# Swapping side chains on a nanobody against a metal-handling protein

The target is a bacterial heavy metal transport/detoxification protein.

Target sequence: MLVQSTKDLGDYNEKTFKVQNISCINCSNLIKGSLEDDFGDIEVNLETTPKKVTVEISNESQETKFEEEMSDIGFDVIE

Starting nanobody, numbered sequentially along the chain: QVQLVESGGGLVQAGGSLRLSCAASGATEGVYAYTWFRQAPGKEREFVAAVRTRSGRTTYLPSVKGRFTISRDNAKNTVYLQMSSLKPEDTAVYYCGGLGYPEGGGGDLTFYWGQGTQVTVSS

Backbone model:
Amino acid sequence: MLVQSTKDLGDYNEKTFKVQNISCINCSNLIKGSLEDDFGDIEVNLETTPKKVTVEISNESQETKFEEEMSDIGFDVIE
Amino acid sequence: QVQLVESGGGLVQAGGSLRLSCAASGATEGVYAYTWFRQAPGKEREFVAAVRTRSGRTTYLPSVKGRFTISRDNAKNTVYLQMSSLKPEDTAVYYCGGLGYPEGGGGDLTFYWGQGTQVTVSS
């Protein structure tokens, strides 16, 4: 039985974004400090190339808003 | 390069107020956000507040929200942190920071720091 369609859609509430130009832990802390009020807990992974940010996203409007907020503080989201 | 120079730190009694200043110079047009971080002895540097240069939006550490205000005077290229209702737990070195690109625009996004200013809140 495929429970995997739910798990293949993943945690429907989570999306991982690839972000160019996150260079340091202070950048990570700025992202969290600036955006967590609007988006909830944000996870930043500095161990990958490109760096990654994971956040709960429930719809396309919220996804677009997150991308705009990241750009506003200087970070480029890439697919 | 961006240079950041803090001033305004000192000793203050609990419940008191203090205003920190951060004069920014150099390639300031490339700065996306000005920040205040703080570092208490034996602890990691902690985000306190930020103001975004494009939108003007401000954001705060929850424990200082309502007590601290970050603001910016664009004409003077100066960032302020107005601190009120100070508590002994606010004791730290406060650092002005800026996130931006070096002069010339070709380098990596860089976090610039000032020298730090000591704030000590006595009980």

Every structure and binding outcome here was computed, and nothing was measured.

## Step 1: T35F + R57I + Y101Q

The T35F + R57I + Y101Q variant's predicted affinity for the target decreased. In CDR2, R57 had formed salt bridges with target D38 and E69, whereas uncharged isoleucine only grazed D72. In CDR3, glutamine lost Y101's hydrogen bond to target N21. F35 in CDR1 packed against target L30 and CDR3 gained some packing, but apparently too little to compensate. The starting design remained the template, the base for further swaps.

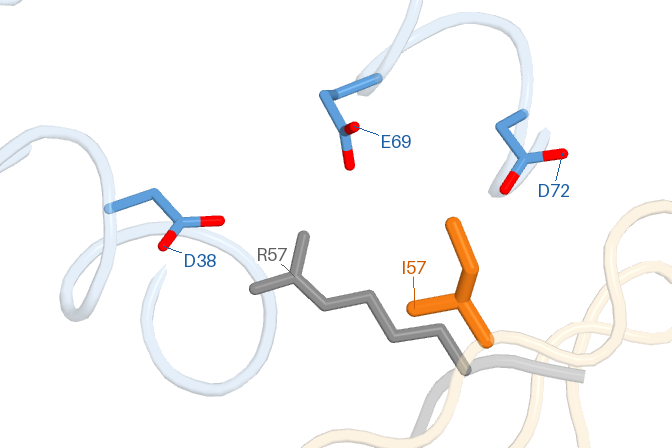
R57I, with the old side chain in gray, the new one in orange and target D38, E69 and D72 in blue. These views use one predicted model apiece and draw its polar contacts as dashes; the description keeps to bonds found in a majority of the models.

## Step 2: R57K + G100A + D108L

For R57K + G100A + D108L, the computed verdict was strongly favorable. Lysine kept the positive charge at 57 and both salt bridges. In CDR3, D108 had made no steady contact, but leucine settled against target N21 and S23, while position 100 stayed out of contact. Among other shifts, the binder's R54 gained a hydrogen bond to the backbone of target S71.

Extra packing with the charge pairing intact is a plausible explanation, though no swap was tested alone. This became the template.

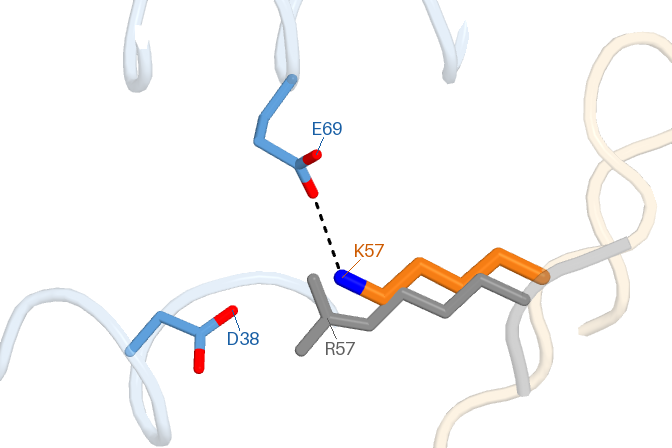
R57K beside target D38 and E69.

## Step 3: Y32D + S55Y + L108Y

The binder received Y32D + S55Y + L108Y, and the outcome was a steep decline in predicted binding. No reliable pose emerged. In the template, Y32 in CDR1 rested on target G74, S55 in CDR2 hydrogen-bonded to D72, and L108 lay against N21 and S23. A new negative charge near an acidic surface, or the two bulky rings, may have disturbed that fit.

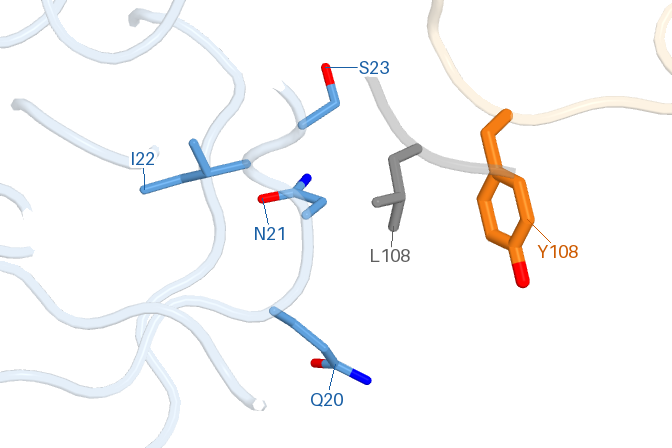
L108Y near target Q20, N21, I22 and S23, with the variant laid onto the earlier design's pose.

## Step 4: Y101T + T110N

Following Y101T + T110N, the modelled complex showed impaired binding. Threonine, much shorter than tyrosine, lost the hydrogen bond to target N21, and the binder's L109 also lost its backbone bond to that residue. Position 110 only brushed target S23 before and after, so a looser hold on N21 seems the likelier cause.

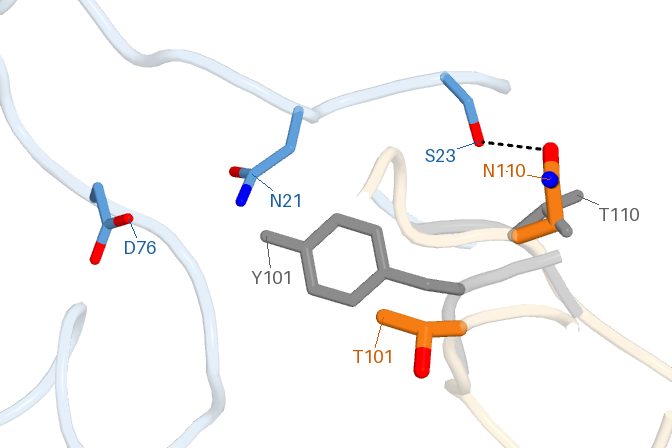
Y101T + T110N with target N21, S23 and D76.

## Step 5: P102A + T110V

Predicted affinity increased with P102A + T110V. The contacts don't explain why: neither residue at 102 steadily touched the target, and valine skimmed target S23 just as threonine had. Removing proline's backbone constraint or threonine's hydroxyl might have helped CDR3 take up its bound shape. Both swaps were carried forward into the new template.

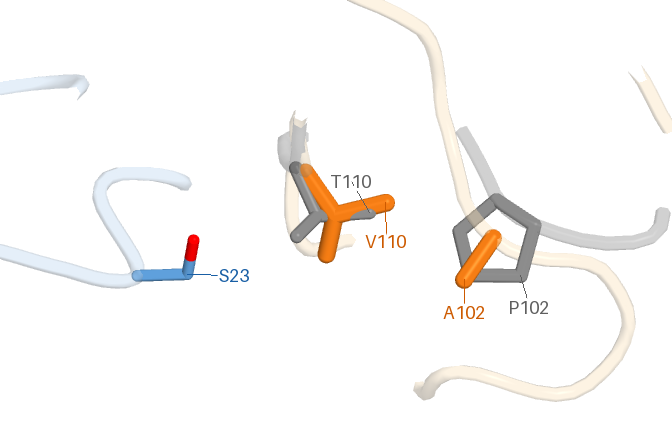
T110V + P102A with target S23.

## Step 6: K57R + L108D + V110T

Looking at K57R + L108D + V110T, the predicted verdict was unfavorable, and the template stayed. All three swaps restored starting residues. Arginine still paired with target D38 and E69, aspartate still lay against N21 and S23, and threonine still grazed S23. Contacts alone therefore don't account for the drop, though partly burying a charge at 108 could be costly.

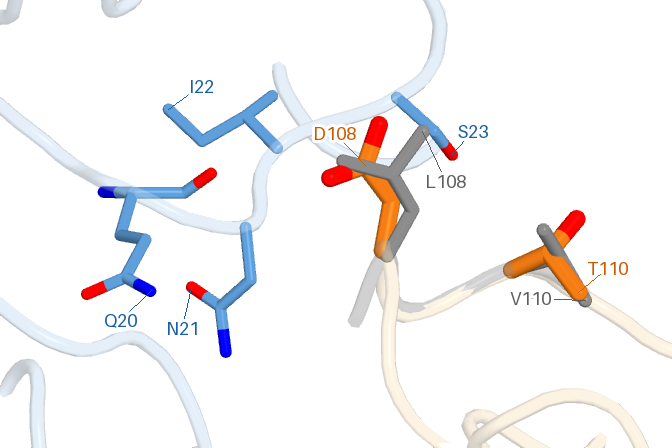
L108D + V110T beside target Q20, N21, I22 and S23.

## Step 7: Y32F + R52K + T59I

With Y32F + R52K + T59I, the outcome was a large decline in computed binding, with no trustworthy pose. In the template's CDR2, R52 formed salt bridges with target E69 and D72 and leaned on D72 and I73, while T59 hydrogen-bonded to S34. Isoleucine cannot make that bond, and lysine lacks arginine's broad, forked tip. Y32 lost its hydroxyl too, leaving several possible causes.

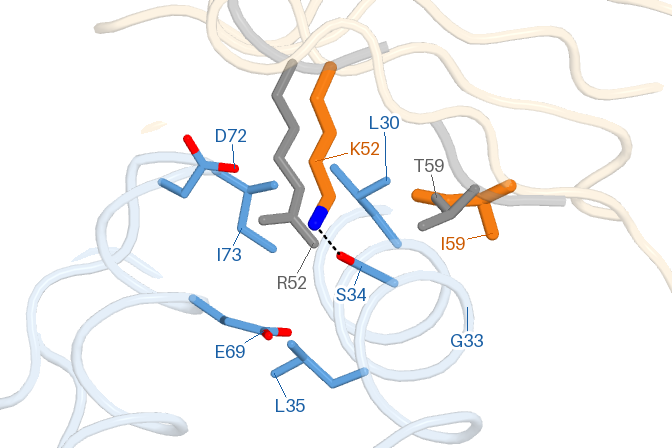
R52K + T59I among target L30, G33, S34, E69, D72 and I73.

## Step 8: R52K + L108F

After R52K + L108F, the complex showed greatly impaired predicted binding. Phenylalanine kept leucine's contacts with target N21 and S23. Lysine still packed against target D72 and I73, but both salt bridges vanished, as did the binder's T59 hydrogen bond to S34. This suggests that positive charge is not enough at 52, where arginine's shape lets it engage two acids at once.

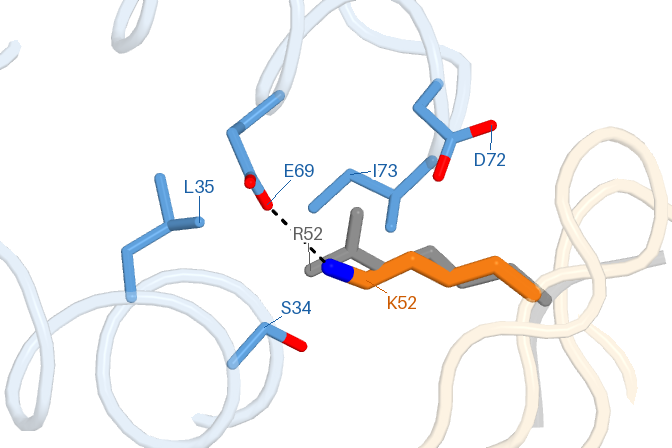
R52K near target S34, E69, D72 and I73.

## Step 9: R52S + L109R

The R52S + L109R variant's modelled affinity fell sharply. Serine hydrogen-bonded to target D72 but gave up R52's salt bridges and packing. In CDR3, L109 had packed against target N21, G74 and F75. Arginine there gained a salt bridge with D76 and a bond to the G74 backbone, yet lost the F75 contact and the backbone-to-backbone bond with N21. The new polar contacts apparently could not replace the old ones.

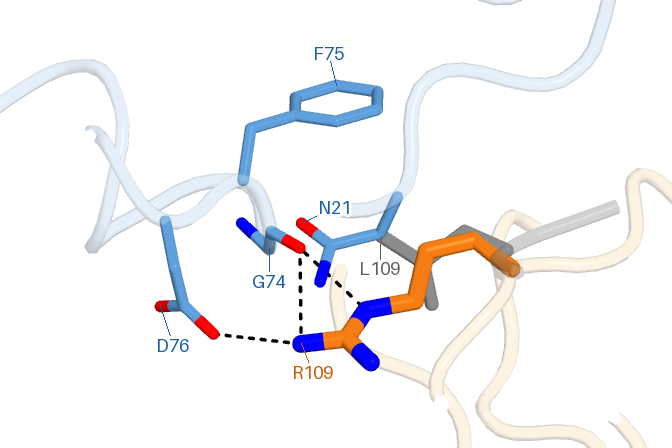
L109R with target N21, G74, F75 and D76.

## Step 10: R52H + T59L + L99K

The computed verdict on R52H + T59L + L99K was strongly unfavorable, and the binder's placement was uncertain. Histidine is shorter than arginine and usually neutral, making it an unlikely partner for target E69 and D72 together. Leucine removed the hydroxyl that bonded to target S34, and lysine put a charge where L99 in CDR3 had touched the F75 ring. Any of these could have contributed.

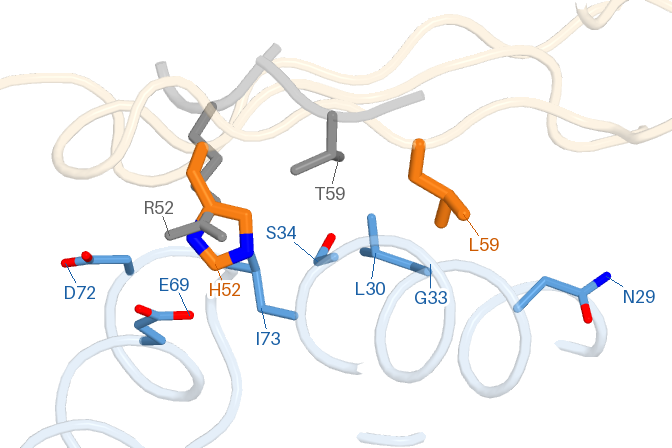
R52H + T59L near target L30, G33, S34, E69, D72 and I73.

## Step 11: R52H + G107T + F111V

Swapping in R52H + G107T + F111V brought a major decline in predicted binding, again without a dependable pose. Besides removing R52, it shrank F111, the CDR3 ring that had covered target N26, C27 and L30. Threonine may also have restricted the loop at G107, which had only brushed target N21.

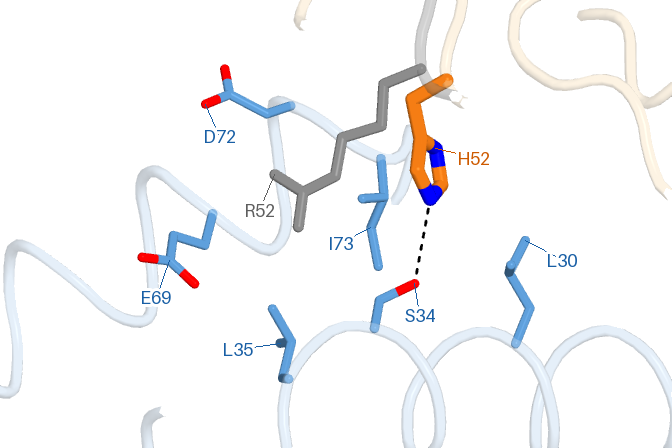
R52H beside target L30, S34, E69, D72 and I73.

## Step 12: T59N + L99Q

Following T59N + L99Q, modelled binding was badly impaired. Asparagine stayed against target S34, though its hydrogen bond now went to the backbone. Glutamine left target F75, packing on L30 and bonding to the I73 backbone instead. R52 was still present, so the result may reflect the cost of placing a polar amide in a greasy patch, the altered fit at 59, or both.

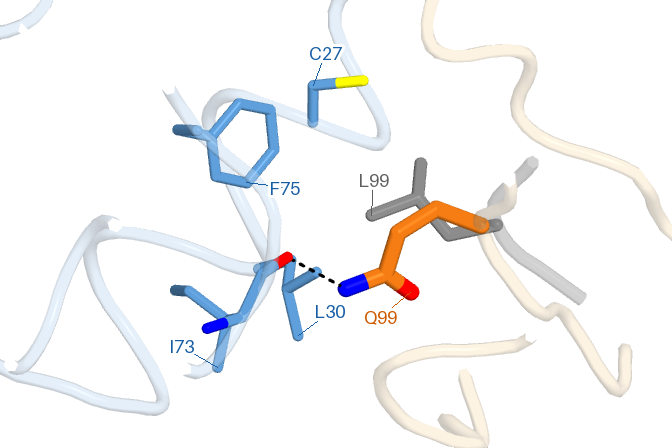
L99Q among target C27, L30, I73 and F75.

## Step 13: R54V + L109R

The R54V + L109R variant's predicted affinity dropped steeply. Valine lost R54's hydrogen bond to the target S71 backbone and scarcely reached D72. R109 again gave up target F75 and the backbone pairing with N21, this time without a D76 salt bridge. As in step 9, the binder's Y101 lost its bond to N21, hinting that leucine at 109 helps seat its neighbors.

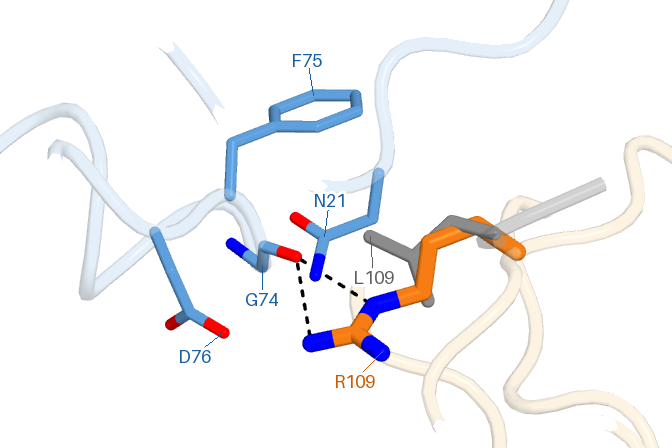
L109R near target N21, G74, F75 and D76.

## Step 14: E29D + R52I + L108D

For E29D + R52I + L108D, the modelled verdict was heavily unfavorable. Position 29 in CDR1 had no steady contact either way. Isoleucine preserved the packing on target D72 and I73 but could form no salt bridges, and the binder's S55 and T59 lost their hydrogen bonds. D108 kept target S23 but let go of N21. As in step 8, packing at 52 seemed a poor substitute for charge pairing.

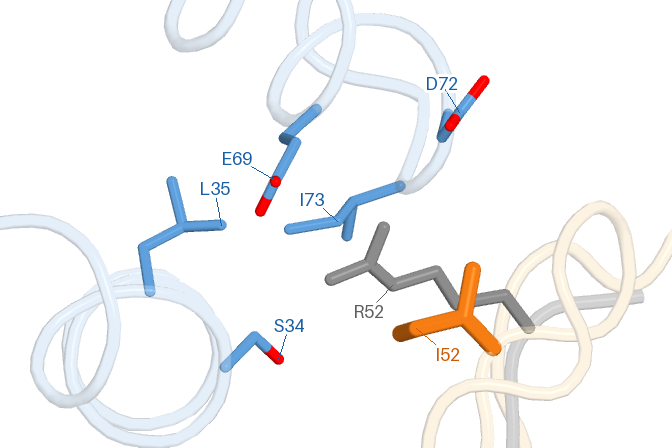
R52I with target S34, E69, D72 and I73.

## Step 15: L99D + V110G

The next change was L99D + V110G, and predicted binding declined. Aspartate traded target F75 for L30, setting a charge against a hydrophobic side chain, while glycine lost the light touch on S23 and may have loosened CDR3. New hydrogen bonds from the binder's R45 and R52 came with the loss of those from R54 and T59.

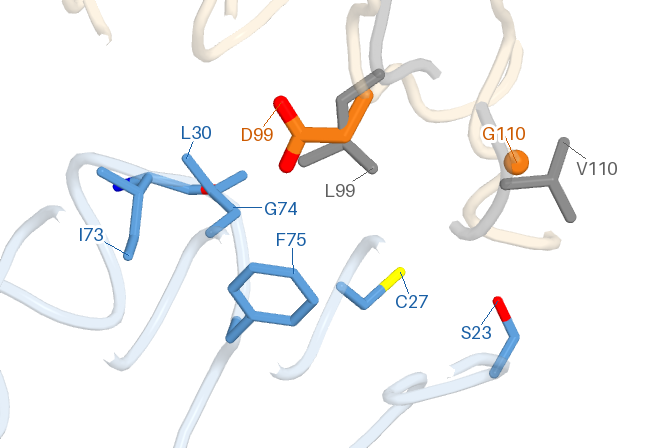
L99D + V110G with target S23, L30, I73 and F75.

## Step 16: A50I + R52K

With A50I + R52K, the complex showed severely impaired computed binding and no convincing pose. A50 in CDR2 had only just reached target L30, and a branched side chain may have crowded the site. Since lysine at 52 had already missed the salt bridges in step 8, the effect of isoleucine itself remains unclear.

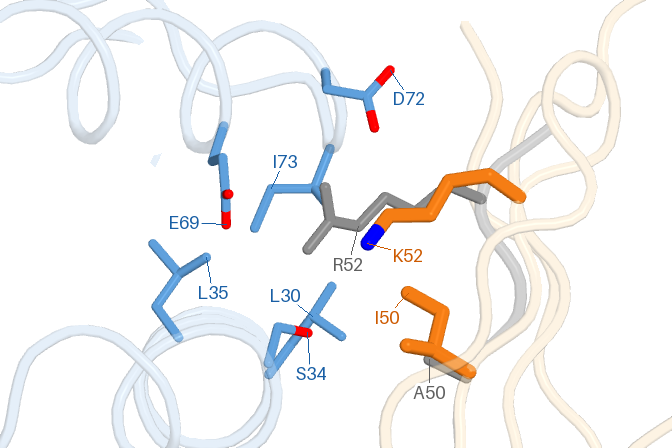
R52K + A50I beside target L30, E69, D72 and I73.

## Step 17: Y32M + S55K

Expected affinity decreased greatly for Y32M + S55K. Methionine still touched target G74, though without tyrosine's flat ring. Lysine might seem a natural partner for target D72, but it merely packed against it, losing serine's hydrogen bond and forming no salt bridge. A short donor probably suits that spacing better, although the two swaps can't be separated.

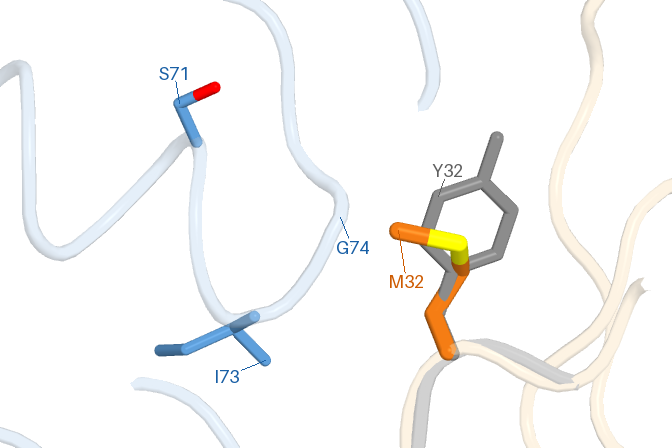
Y32M near target S71, I73 and G74.

## Step 18: L99R + Y101V + L109F

Looking at L99R + Y101V + L109F, the computed verdict was unfavorable. R99 kept target F75, added packing on L30 and G74, and bonded to the backbones of N21 and G74. However, valine lost Y101's hydrogen bond, and F109 retained only G74, shedding leucine's links to N21, S23 and F75. Losses along the loop seem to have outweighed the gains at 99.

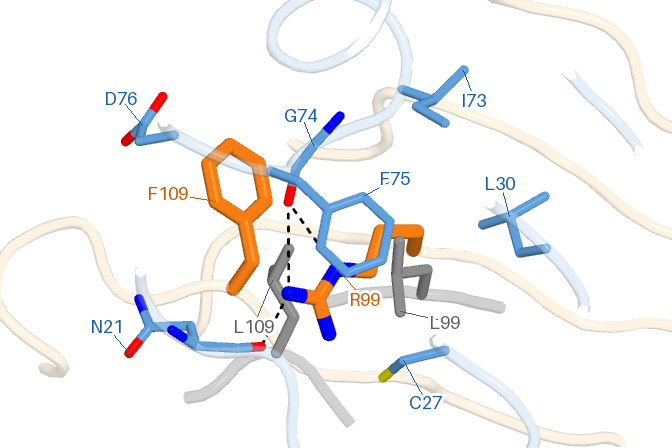
L99R + L109F among target N21, L30, G74 and F75.

## Step 19: R54K + L99V + Y101H

Introducing R54K + L99V + Y101H led to a large decline in predicted binding. Lysine lost the bond to the target S71 backbone, valine touched L30 in place of F75, and histidine hardly reached N21. Each swap kept the general chemistry but shortened the side chain, suggesting that reach matters at these sites.

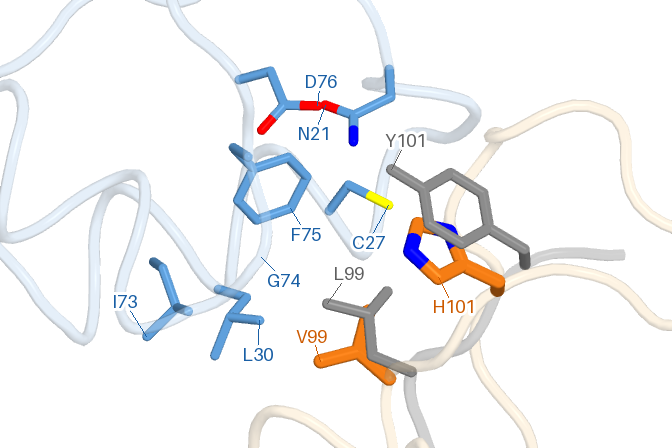
L99V + Y101H with target N21, L30 and F75.

## The best design and what this target wants

The best design was the template from step 5, carrying R57K + G100A + P102A + D108L + T110V. It had a confidently modelled interface and was predicted to bind far better than the start.

Final sequence: QVQLVESGGGLVQAGGSLRLSCAASGATEGVYAYTWFRQAPGKEREFVAAVRTRSGKTTYLPSVKGRFTISRDNAKNTVYLQMSSLKPEDTAVYYCGGLAYAEGGGGLLVFYWGQGTQVTVSS

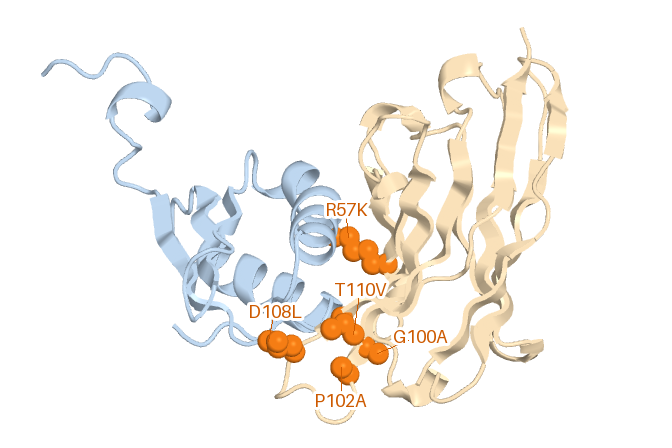
The final complex, with the target in pale blue, the binder in pale orange and side chains that differ from the start as orange spheres.

The predictions favor a positively charged CDR2 facing the target's acidic helical surface. Arginine at binder position 52 pairs with target E69 and D72, and every variant replacing it fared far worse, though always alongside other swaps. Around it, the favored binder has K57 bridging target D38 and E69, R54 reaching the S71 backbone, and small hydroxyl side chains at 55 and 59 for D72 and S34.

In CDR3, the predictions favor leucines at 99 and 109 against target F75, another at 108 against N21 and S23, and tyrosine at 101 to hydrogen-bond with N21. F111 covers target N26, C27 and L30, and Y32 in CDR1 rests on G74. The framework contributes through aromatic F37, F47 and W113 along the target's N26 to G33 stretch, and through K65 paired with D37, although none of these was varied.

The modelled results argue against charged or polar replacements for the CDR3 leucines, bulk at 55, and shorter stand-ins at 52, 54 and 101. Because swaps always came in groups, these preferences are inferences, but a new salt bridge or hydrogen bond repeatedly failed to rescue a variant that had disturbed the existing fit.